# Designing a minibinder against Mammaliicoccus pyridoxamine 5-phosphate oxidase

This site on Mammaliicoccus pyridoxamine 5-phosphate oxidase mixes aromatic rings with arginines and exposed backbone. A binder has to cover greasy surface while compensating polar groups for the water they lose.

Target sequence: MNGLTEEQIKLRESILAKPLFAHISTIHNDEPRESPVWYLWEENQLWIIGNYKTDSFPKRIERNSKCAIGIVDFDVSEGIVRHVDFRGNAYLEKANHKIIERLFFKYLGEYKKWHPRFQSVLDNKDYVLIKFEYNTIVVRDQSY

Starting 68-residue minibinder: SDIESGMDWALKMAKEADSKQQAYQIVQFIMQFFLGNNDDEDDDEQRKKQAIMAEANKKVEKILKKKQ

Here is the predicted structure of the unmutated complex.
């Protein structure tokens, strides 16, 4: 455990439950690359989805699992300034229908309201899950 | 087309967003989903995708102005 206080754990859960962008940093030929992605945080596990054929970051992760992930909750009109930063390793995993459905539910709501292209992800073998295993986490609230 | 269908749906989602930032963000990801999240493409392909994204952003701006 990274030594998060109870308040920091509550803050982490609050931020990560929101439908924000995760910015995943991956390595390509010793240089950093960044991809904006959607995520699911469940049971202390961060999940990302990618298309192995059409997205660039899944193959980068396969070659080098070292990643960093930043998630920023920023809204100047509400005075919200919060973030969660992870460092660790990511791994490609076989698509799991239920995890993908819960990930998309967070951002899009009910399955029957999704555009058919999103619905088809559940049966499309080109999609993979990316399981992120962090060794470092930073959680901050600088809201005013 | 598939891209046009995606853009129309993305704009519907933007109308229901809770904030200006969320409206632009959801359109960005939905269009990225249809266009592909590939930063290794050549310059011509990236310019085409940027033009489509710029078109989407202009439509989001119109939606947000009507809500005011």
């Amino acid at each position: 455990m990274n030594g998060l206080t109870e308040e920091q754990i509550k803050l982490r859960e609050s931020i990560l439950a929101k439908p924000l962008f995760a910015h995943i940093s991956t390595i390509h030929n010793d240089e950093p690359r960044e991809s904006p992605v959607w995520y699911l945080w469940e049971e202390n596990q961060l999940w990302i989805i990618g298309n192995y054929k059409t997205d660039s970051f899944p193959k980068r992760i396969e070659r080098n699992s070292k990643c960093a992930i930043g998630i920023v909750d920023f809204d100047v009109s509400e005075g919200i300034v919060r973030h969660v930063d992870f460092r660790g390793n990511a791994y490609l995993e076989k698509a799991n229908h239920k995890i993908i459905e819960r990930l998309f539910f967070k951002y899009l709501g009910e399955y029957k309201k999704w555009h058919p292209r999103f619905q088809s992800v559940l049966d499309n073998k080109d999609y993979v899950l990316i399981k992120f295993e962090y060794n470092t986490i930073v959680v901050r609230d600088q809201s005013y | 087309s598939d891209i046009e269908s995606g853009m129309d749906w993305a704009l519907k989602m933007a109308k229901e967003a809770d904030s200006k930032q969320q409206a632009y963000q959801i359109v960005q990801f939905i269009m990225q989903f249809f266009l592909g999240n590939n930063d290794d493409e050549d310059d011509d392909e990236q310019r085409k995708k940027q033009a489509i994204m710029a078109e989407a952003n202009k439509k989001v701006e119109k939606i947000l102005k009507k809500k005011q």

The binder's first two helices meet the aromatic surface, and the following loop reaches the target's Arg33, Ser56 and Arg60. All structures and outcomes here are computed, not measured.

## Trial 1: Gln32Ser/Asp40Ala

Gln32Ser/Asp40Ala makes predicted binding weaker than that of the start, which remains the working design. On binder helix 2, Ser32 loses glutamine's hydrogen bond to the target's Pro36 backbone. In the loop, Ala40 gives up a salt bridge with target Arg33. Either loss could contribute.

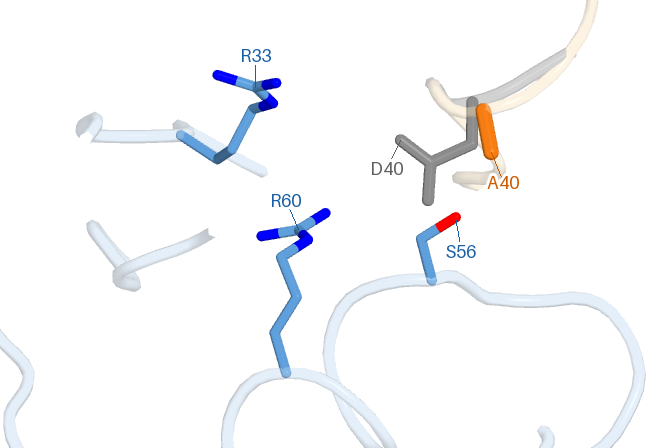
Asp40Ala near target Arg33, Ser56 and Arg60, with the old side chain gray, the new orange and target residues blue. Only one of the repeated predictions is pictured each time, with dashes for its possible hydrogen bonds; a bond that most other predictions lack is treated as absent in the text.

## Trial 2: Gln21Asn

Predicted binding is about the same with Gln21Asn. On helix 2, glutamine only grazes target Phe74 and Asp75, whereas asparagine hydrogen-bonds to the Phe74 backbone. The bond brings no evident benefit, and the mutation is dropped.

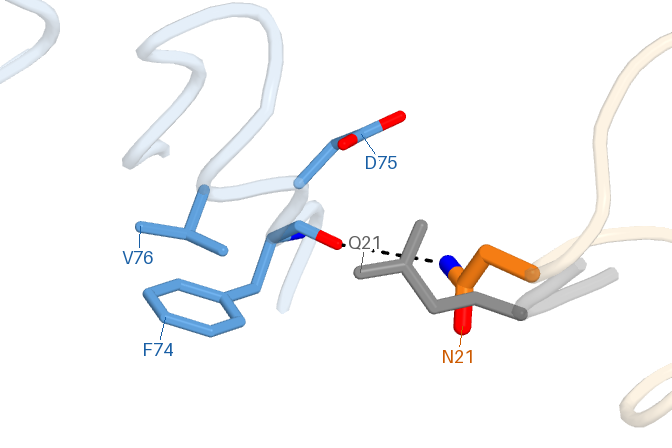
Gln21Asn beside target Phe74, Asp75 and Val76.

## Trial 3: Trp9Phe/Gln28Ser

Trp9Phe/Gln28Ser leaves predicted binding essentially unchanged and is not kept. On helix 1, Phe9 rests against target Leu108, Trp114, His115 and Phe118, as tryptophan does. On helix 2, Ser28 still meets target Phe21. Smaller side chains appear adequate at both positions.

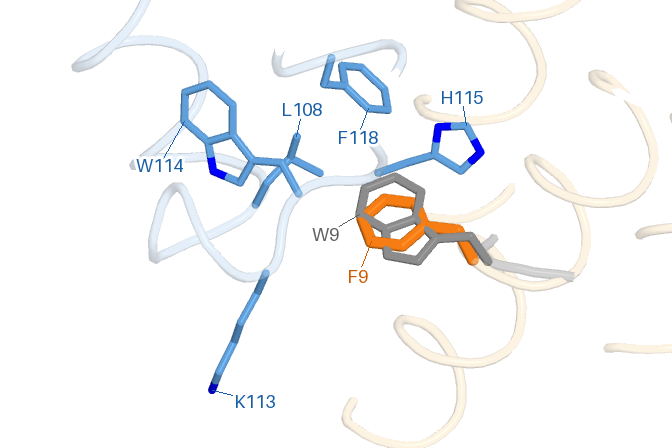
Trp9Phe among target Leu108, Trp114, His115 and Phe118.

## Trial 4: Phe34Arg

With Phe34Arg, predicted binding is weaker, so phenylalanine stays. Its ring extends from helix 2 onto target His115 and Arg117. Arginine also touches Arg117 but puts like charges together, which is probably unfavorable. Neighboring contacts shift too, and binder Gln32 loses its hydrogen bond to target Pro36.

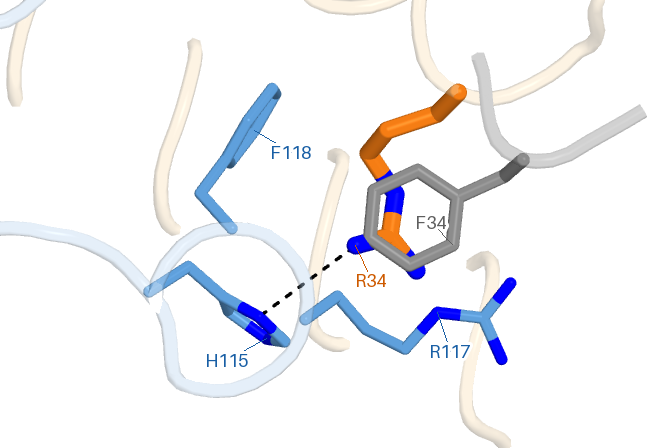
Phe34Arg beside target His115, Arg117 and Phe118.

## Trial 5: Phe33Tyr/Asp40Leu

Phe33Tyr/Asp40Leu gives weaker predicted binding and is discarded. On helix 2, Phe33 nestles among target Arg117, Phe118, Val121 and Tyr127. Tyrosine keeps Phe118 and Tyr127, reaches target Trp38 and Phe104, and hydrogen-bonds to Arg117 through its backbone. Binder Leu40 loses the salt bridge to target Arg33. The cost could come from a hydroxyl in greasy surroundings, the missing charge, or both.

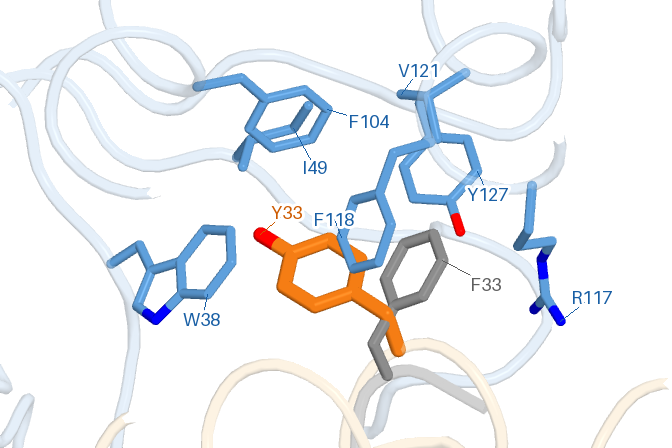
Phe33Tyr among target Trp38, Phe104, Phe118, Val121 and Tyr127.

## Trial 6: Trp9Tyr/Gln32Asn

Predicted binding holds level with Trp9Tyr/Gln32Asn, and the working design stands. Binder Tyr9 keeps tryptophan's partners, while Asn32 loses the hydrogen bond to target Pro36. That bond looks dispensable, at least in this pairing.

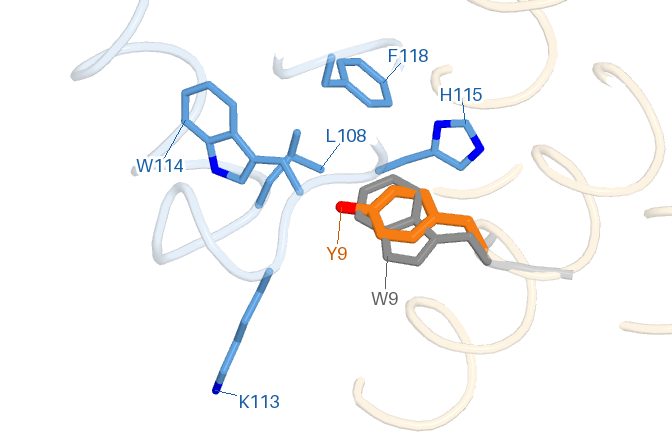
Trp9Tyr against target Leu108, Trp114, His115 and Phe118.

## Trial 7: Asp2Thr/Asp39Glu

Predicted binding is weaker with Asp2Thr/Asp39Glu, so neither is kept. On helix 1, Thr2 forfeits a salt bridge with target Arg117. In the loop, Asp39 pairs with target Arg33 and Arg60 and hydrogen-bonds to target Ser56. The longer glutamate loses Arg33 but gains target Ser35. Reduced charge pairing is a plausible cause, though neither mutation is isolated.

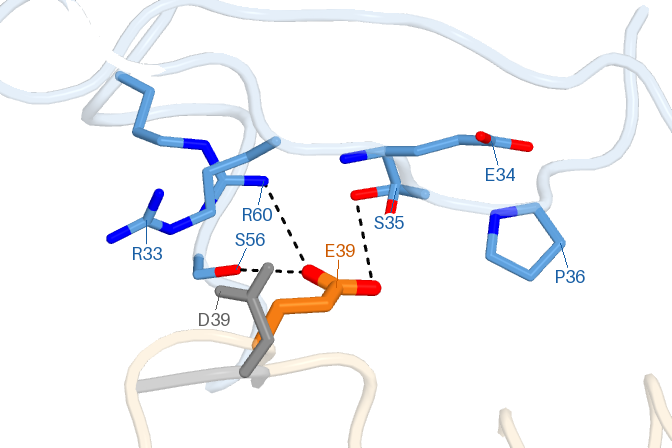
Asp39Glu near target Arg33, Ser35, Ser56 and Arg60.

## Trial 8: Ile30Val/Phe34Tyr

Ile30Val/Phe34Tyr makes predicted binding far weaker and is rejected. On helix 2, Val30 still touches target Phe118, while Tyr34 stays against target Arg117 and swaps packing on target His115 for a hydrogen bond. These modest contact changes do not explain so large a drop.

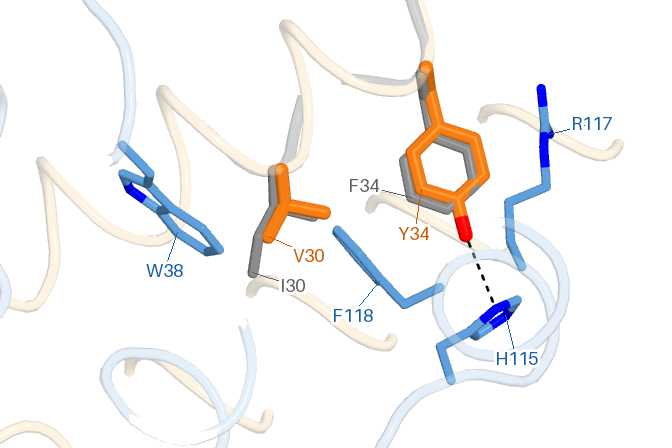
Ile30Val/Phe34Tyr with target Trp38, His115, Arg117 and Phe118.

## Trial 9: Asp39Lys

Asp39Lys hardly alters predicted binding and is not adopted. Lysine loses the salt bridges to target Arg33 and Arg60 but hydrogen-bonds to the target's Glu34 backbone. Meanwhile, binder Asp40 picks up target Arg60 and Ser56, which may offset the charge reversal.

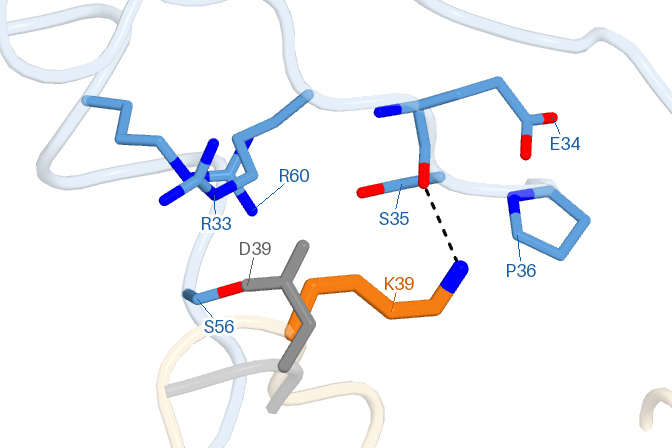
Asp39Lys near target Arg33, Glu34, Ser56 and Arg60.

## Trial 10: Trp9Tyr/Asp40Glu

Trp9Tyr/Asp40Glu gives stronger predicted binding and becomes the working design. Binder Tyr9 retains target Trp114, His115 and Phe118, though not Leu108. Glu40 keeps the salt bridge to target Arg33, adds one to target Arg60 and lies against target Ser56. The acid's longer reach is an appealing explanation, but neither mutation is tested alone.

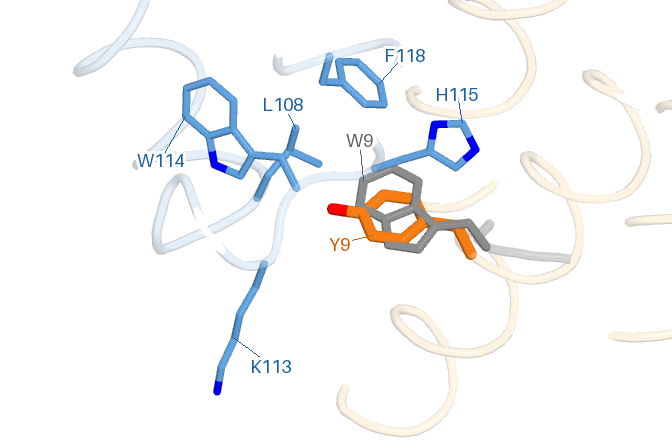
Trp9Tyr beside target Leu108, Trp114, His115 and Phe118.

## Trial 11: Asp2Glu

With Asp2Glu, predicted binding is comparable to that of the new working design, so aspartate remains. Glutamate preserves the salt bridge with target Arg117 and adds packing against it. Either acid seems to serve.

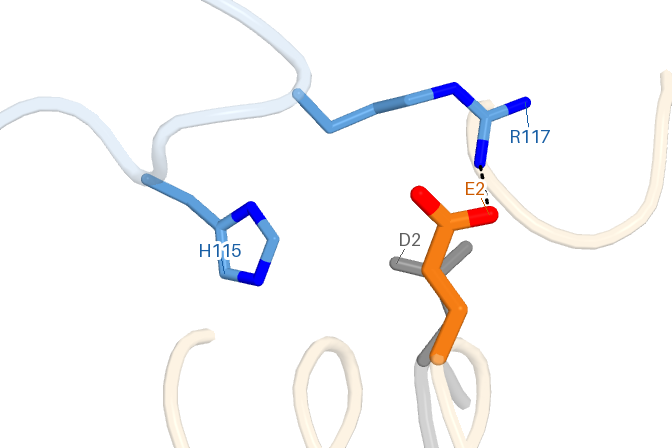
Asp2Glu near target His115 and Arg117.

## Trial 12: Ile26Leu/Ile30Leu

Predicted binding is far weaker with Ile26Leu/Ile30Leu, and both isoleucines stay. On helix 2, Leu26 loses glancing contact with target Tyr107 and Leu108. Leu30 keeps target Phe118 but trades Leu108 for target Trp38, and binder Tyr9 comes off Phe118. Leucine and isoleucine are equal in size, so the branching may matter for fit or for packing within the binder.

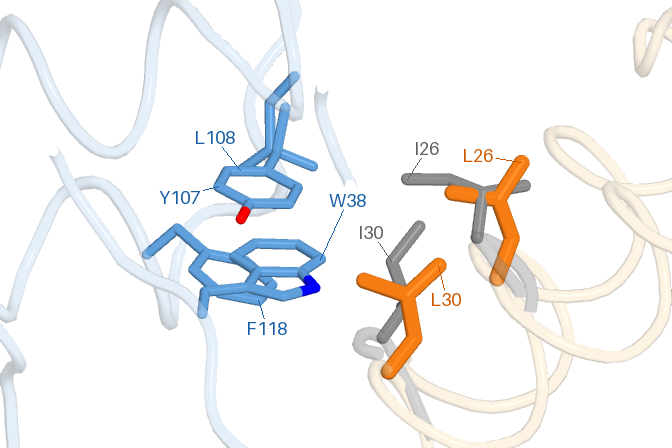
Ile26Leu/Ile30Leu among target Trp38, Tyr107, Leu108 and Phe118.

## Trial 13: Phe29Leu

Phe29Leu makes predicted binding stronger and joins the working design. On helix 2, phenylalanine spans target Pro19, Leu20, Phe21, Trp38 and Tyr107. Leucine releases Pro19 and Leu20, and its backbone hydrogen-bonds to Trp38. Binder Gln32 now leans on target Phe21 and Pro36, and binder Phe33 exchanges target Arg117 for Trp38. The smaller side chain may let the helix seat better, outweighing the lost salt bridge between binder Glu40 and target Arg60.

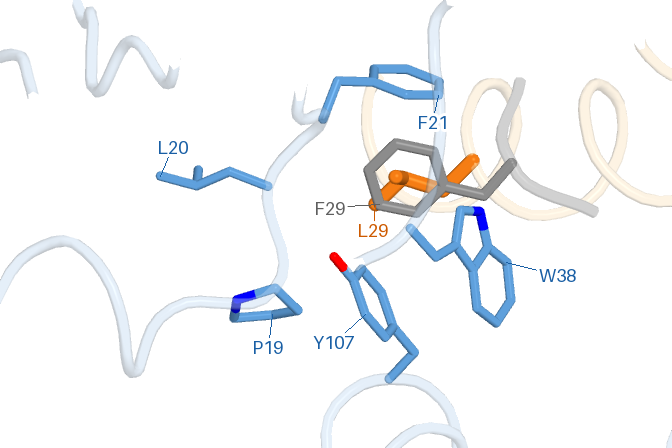
Phe29Leu against target Pro19, Leu20, Phe21, Trp38 and Tyr107.

## Trial 14: Gln32Asn

Gln32Asn has little effect on predicted binding and is set aside. The shorter amide still touches target Phe21 but loses both packing and the hydrogen bond at target Pro36. Tested alone, it reinforces the inference that this bond is optional.

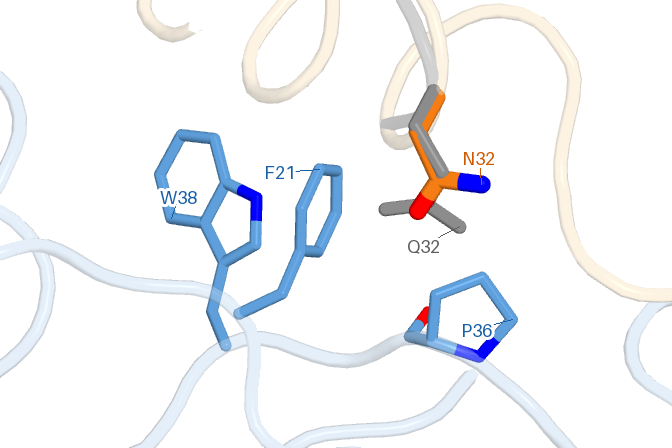
Gln32Asn near target Phe21, Pro36 and Trp38.

## Trial 15: Asn37Tyr/Glu40Val

Asn37Tyr/Glu40Val yields weaker predicted binding and is dropped. In the binder loop, Asn37 hydrogen-bonds to the target's Pro36 backbone and fits against target Asp55 and Phe57. Tyrosine's side chain instead meets target Glu34, Ser35 and Pro36, while Val40 loses contact with target Ser56. These replacements may suit the polar patch poorly, though their effects cannot be separated.

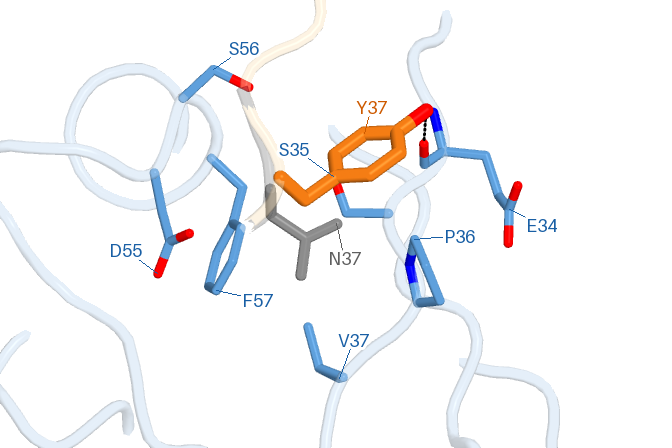
Asn37Tyr among target Glu34, Ser35, Pro36, Asp55 and Phe57.

## Trial 16: Gln21Asn

Gln21Asn, repeated in the current working design, leaves predicted binding much as it is. Binder Gln21 now already hydrogen-bonds to the target's Phe74 backbone and touches target Asp75. Asparagine reproduces both contacts, and glutamine stays.

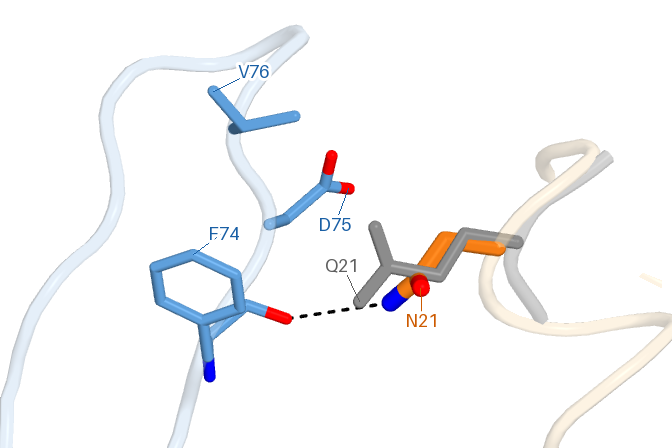
Gln21Asn alongside target Phe74, Asp75 and Val76.

## Trial 17: Lys66Ala

Predicted binding barely moves with Lys66Ala, which is not retained. Neither side chain at this helix 3 position makes lasting contact with the target, the likely reason for the indifference.

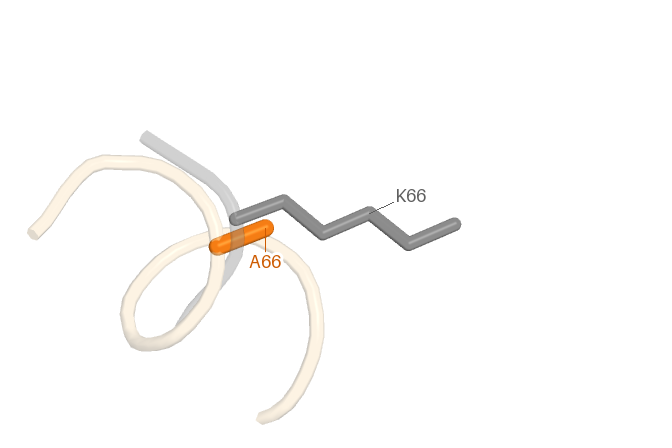
Lys66Ala, with no target residue near enough to draw.

## Trial 18: Gln28Ala

Gln28Ala gives similar predicted binding, so the working design stands. Alanine touches target Phe21 as glutamine does, suggesting that the contact needs no amide.

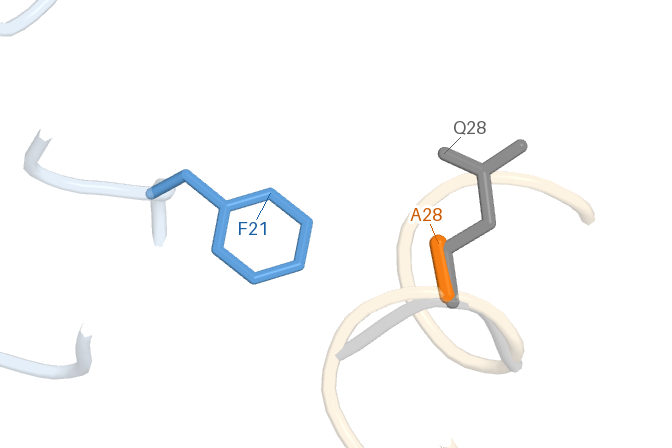
Gln28Ala beside target Phe21.

## The final design: Trp9Tyr/Phe29Leu/Asp40Glu

The best design comes from trial 13, and its predicted binding is far stronger than the start's, with a confidently modelled interface.

Final sequence: SDIESGMDYALKMAKEADSKQQAYQIVQLIMQFFLGNNDEEDDDEQRKKQAIMAEANKKVEKILKKKQ

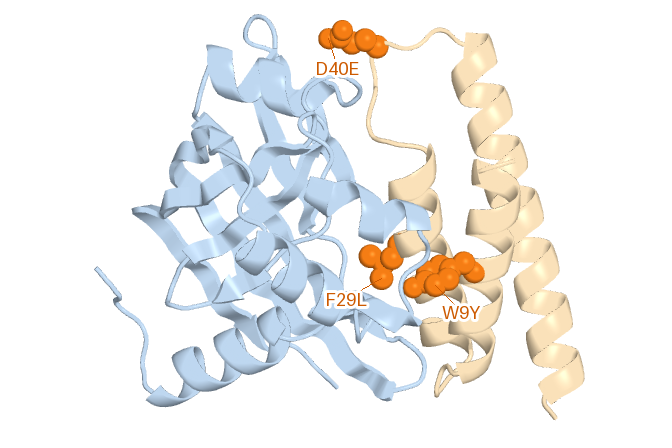
The final complex, with the target pale blue, the binder pale orange and the Trp9Tyr/Phe29Leu/Asp40Glu side chains as orange spheres.

## What this target wants from a binder

The predictions favor a closely fitted hydrophobic face, with binder Tyr9, Leu29, Ile30, Phe33 and Phe34 covering the region around target Trp38, Leu108 and Phe118. Binder position 29 prefers leucine to phenylalanine, while position 9 accepts tryptophan, phenylalanine or tyrosine in the combinations tried. Positions 21, 28 and 32 tolerate some shortening.

Around that face, they favor Asn37 and acids at binder positions 2 and 40, although the evidence for needing them comes from paired mutations. Every variant lacking the acid at 40 has weaker predicted binding, yet in the final model Glu40 only rests on target Ser56. Binder Asp39 supplies the loop's salt bridges there, even though lysine is tolerated at that position in the starting design.

The predictions argue against arginine at binder position 34, beside target Arg117, and against pairing a hydrophobic residue at 40 with tyrosine at 33 or 37. They also urge caution with conservative swaps on helix 2: the largest predicted losses come from Ile30Val/Phe34Tyr and Ile26Leu/Ile30Leu, both of which replace binder Ile30, though neither isolates it.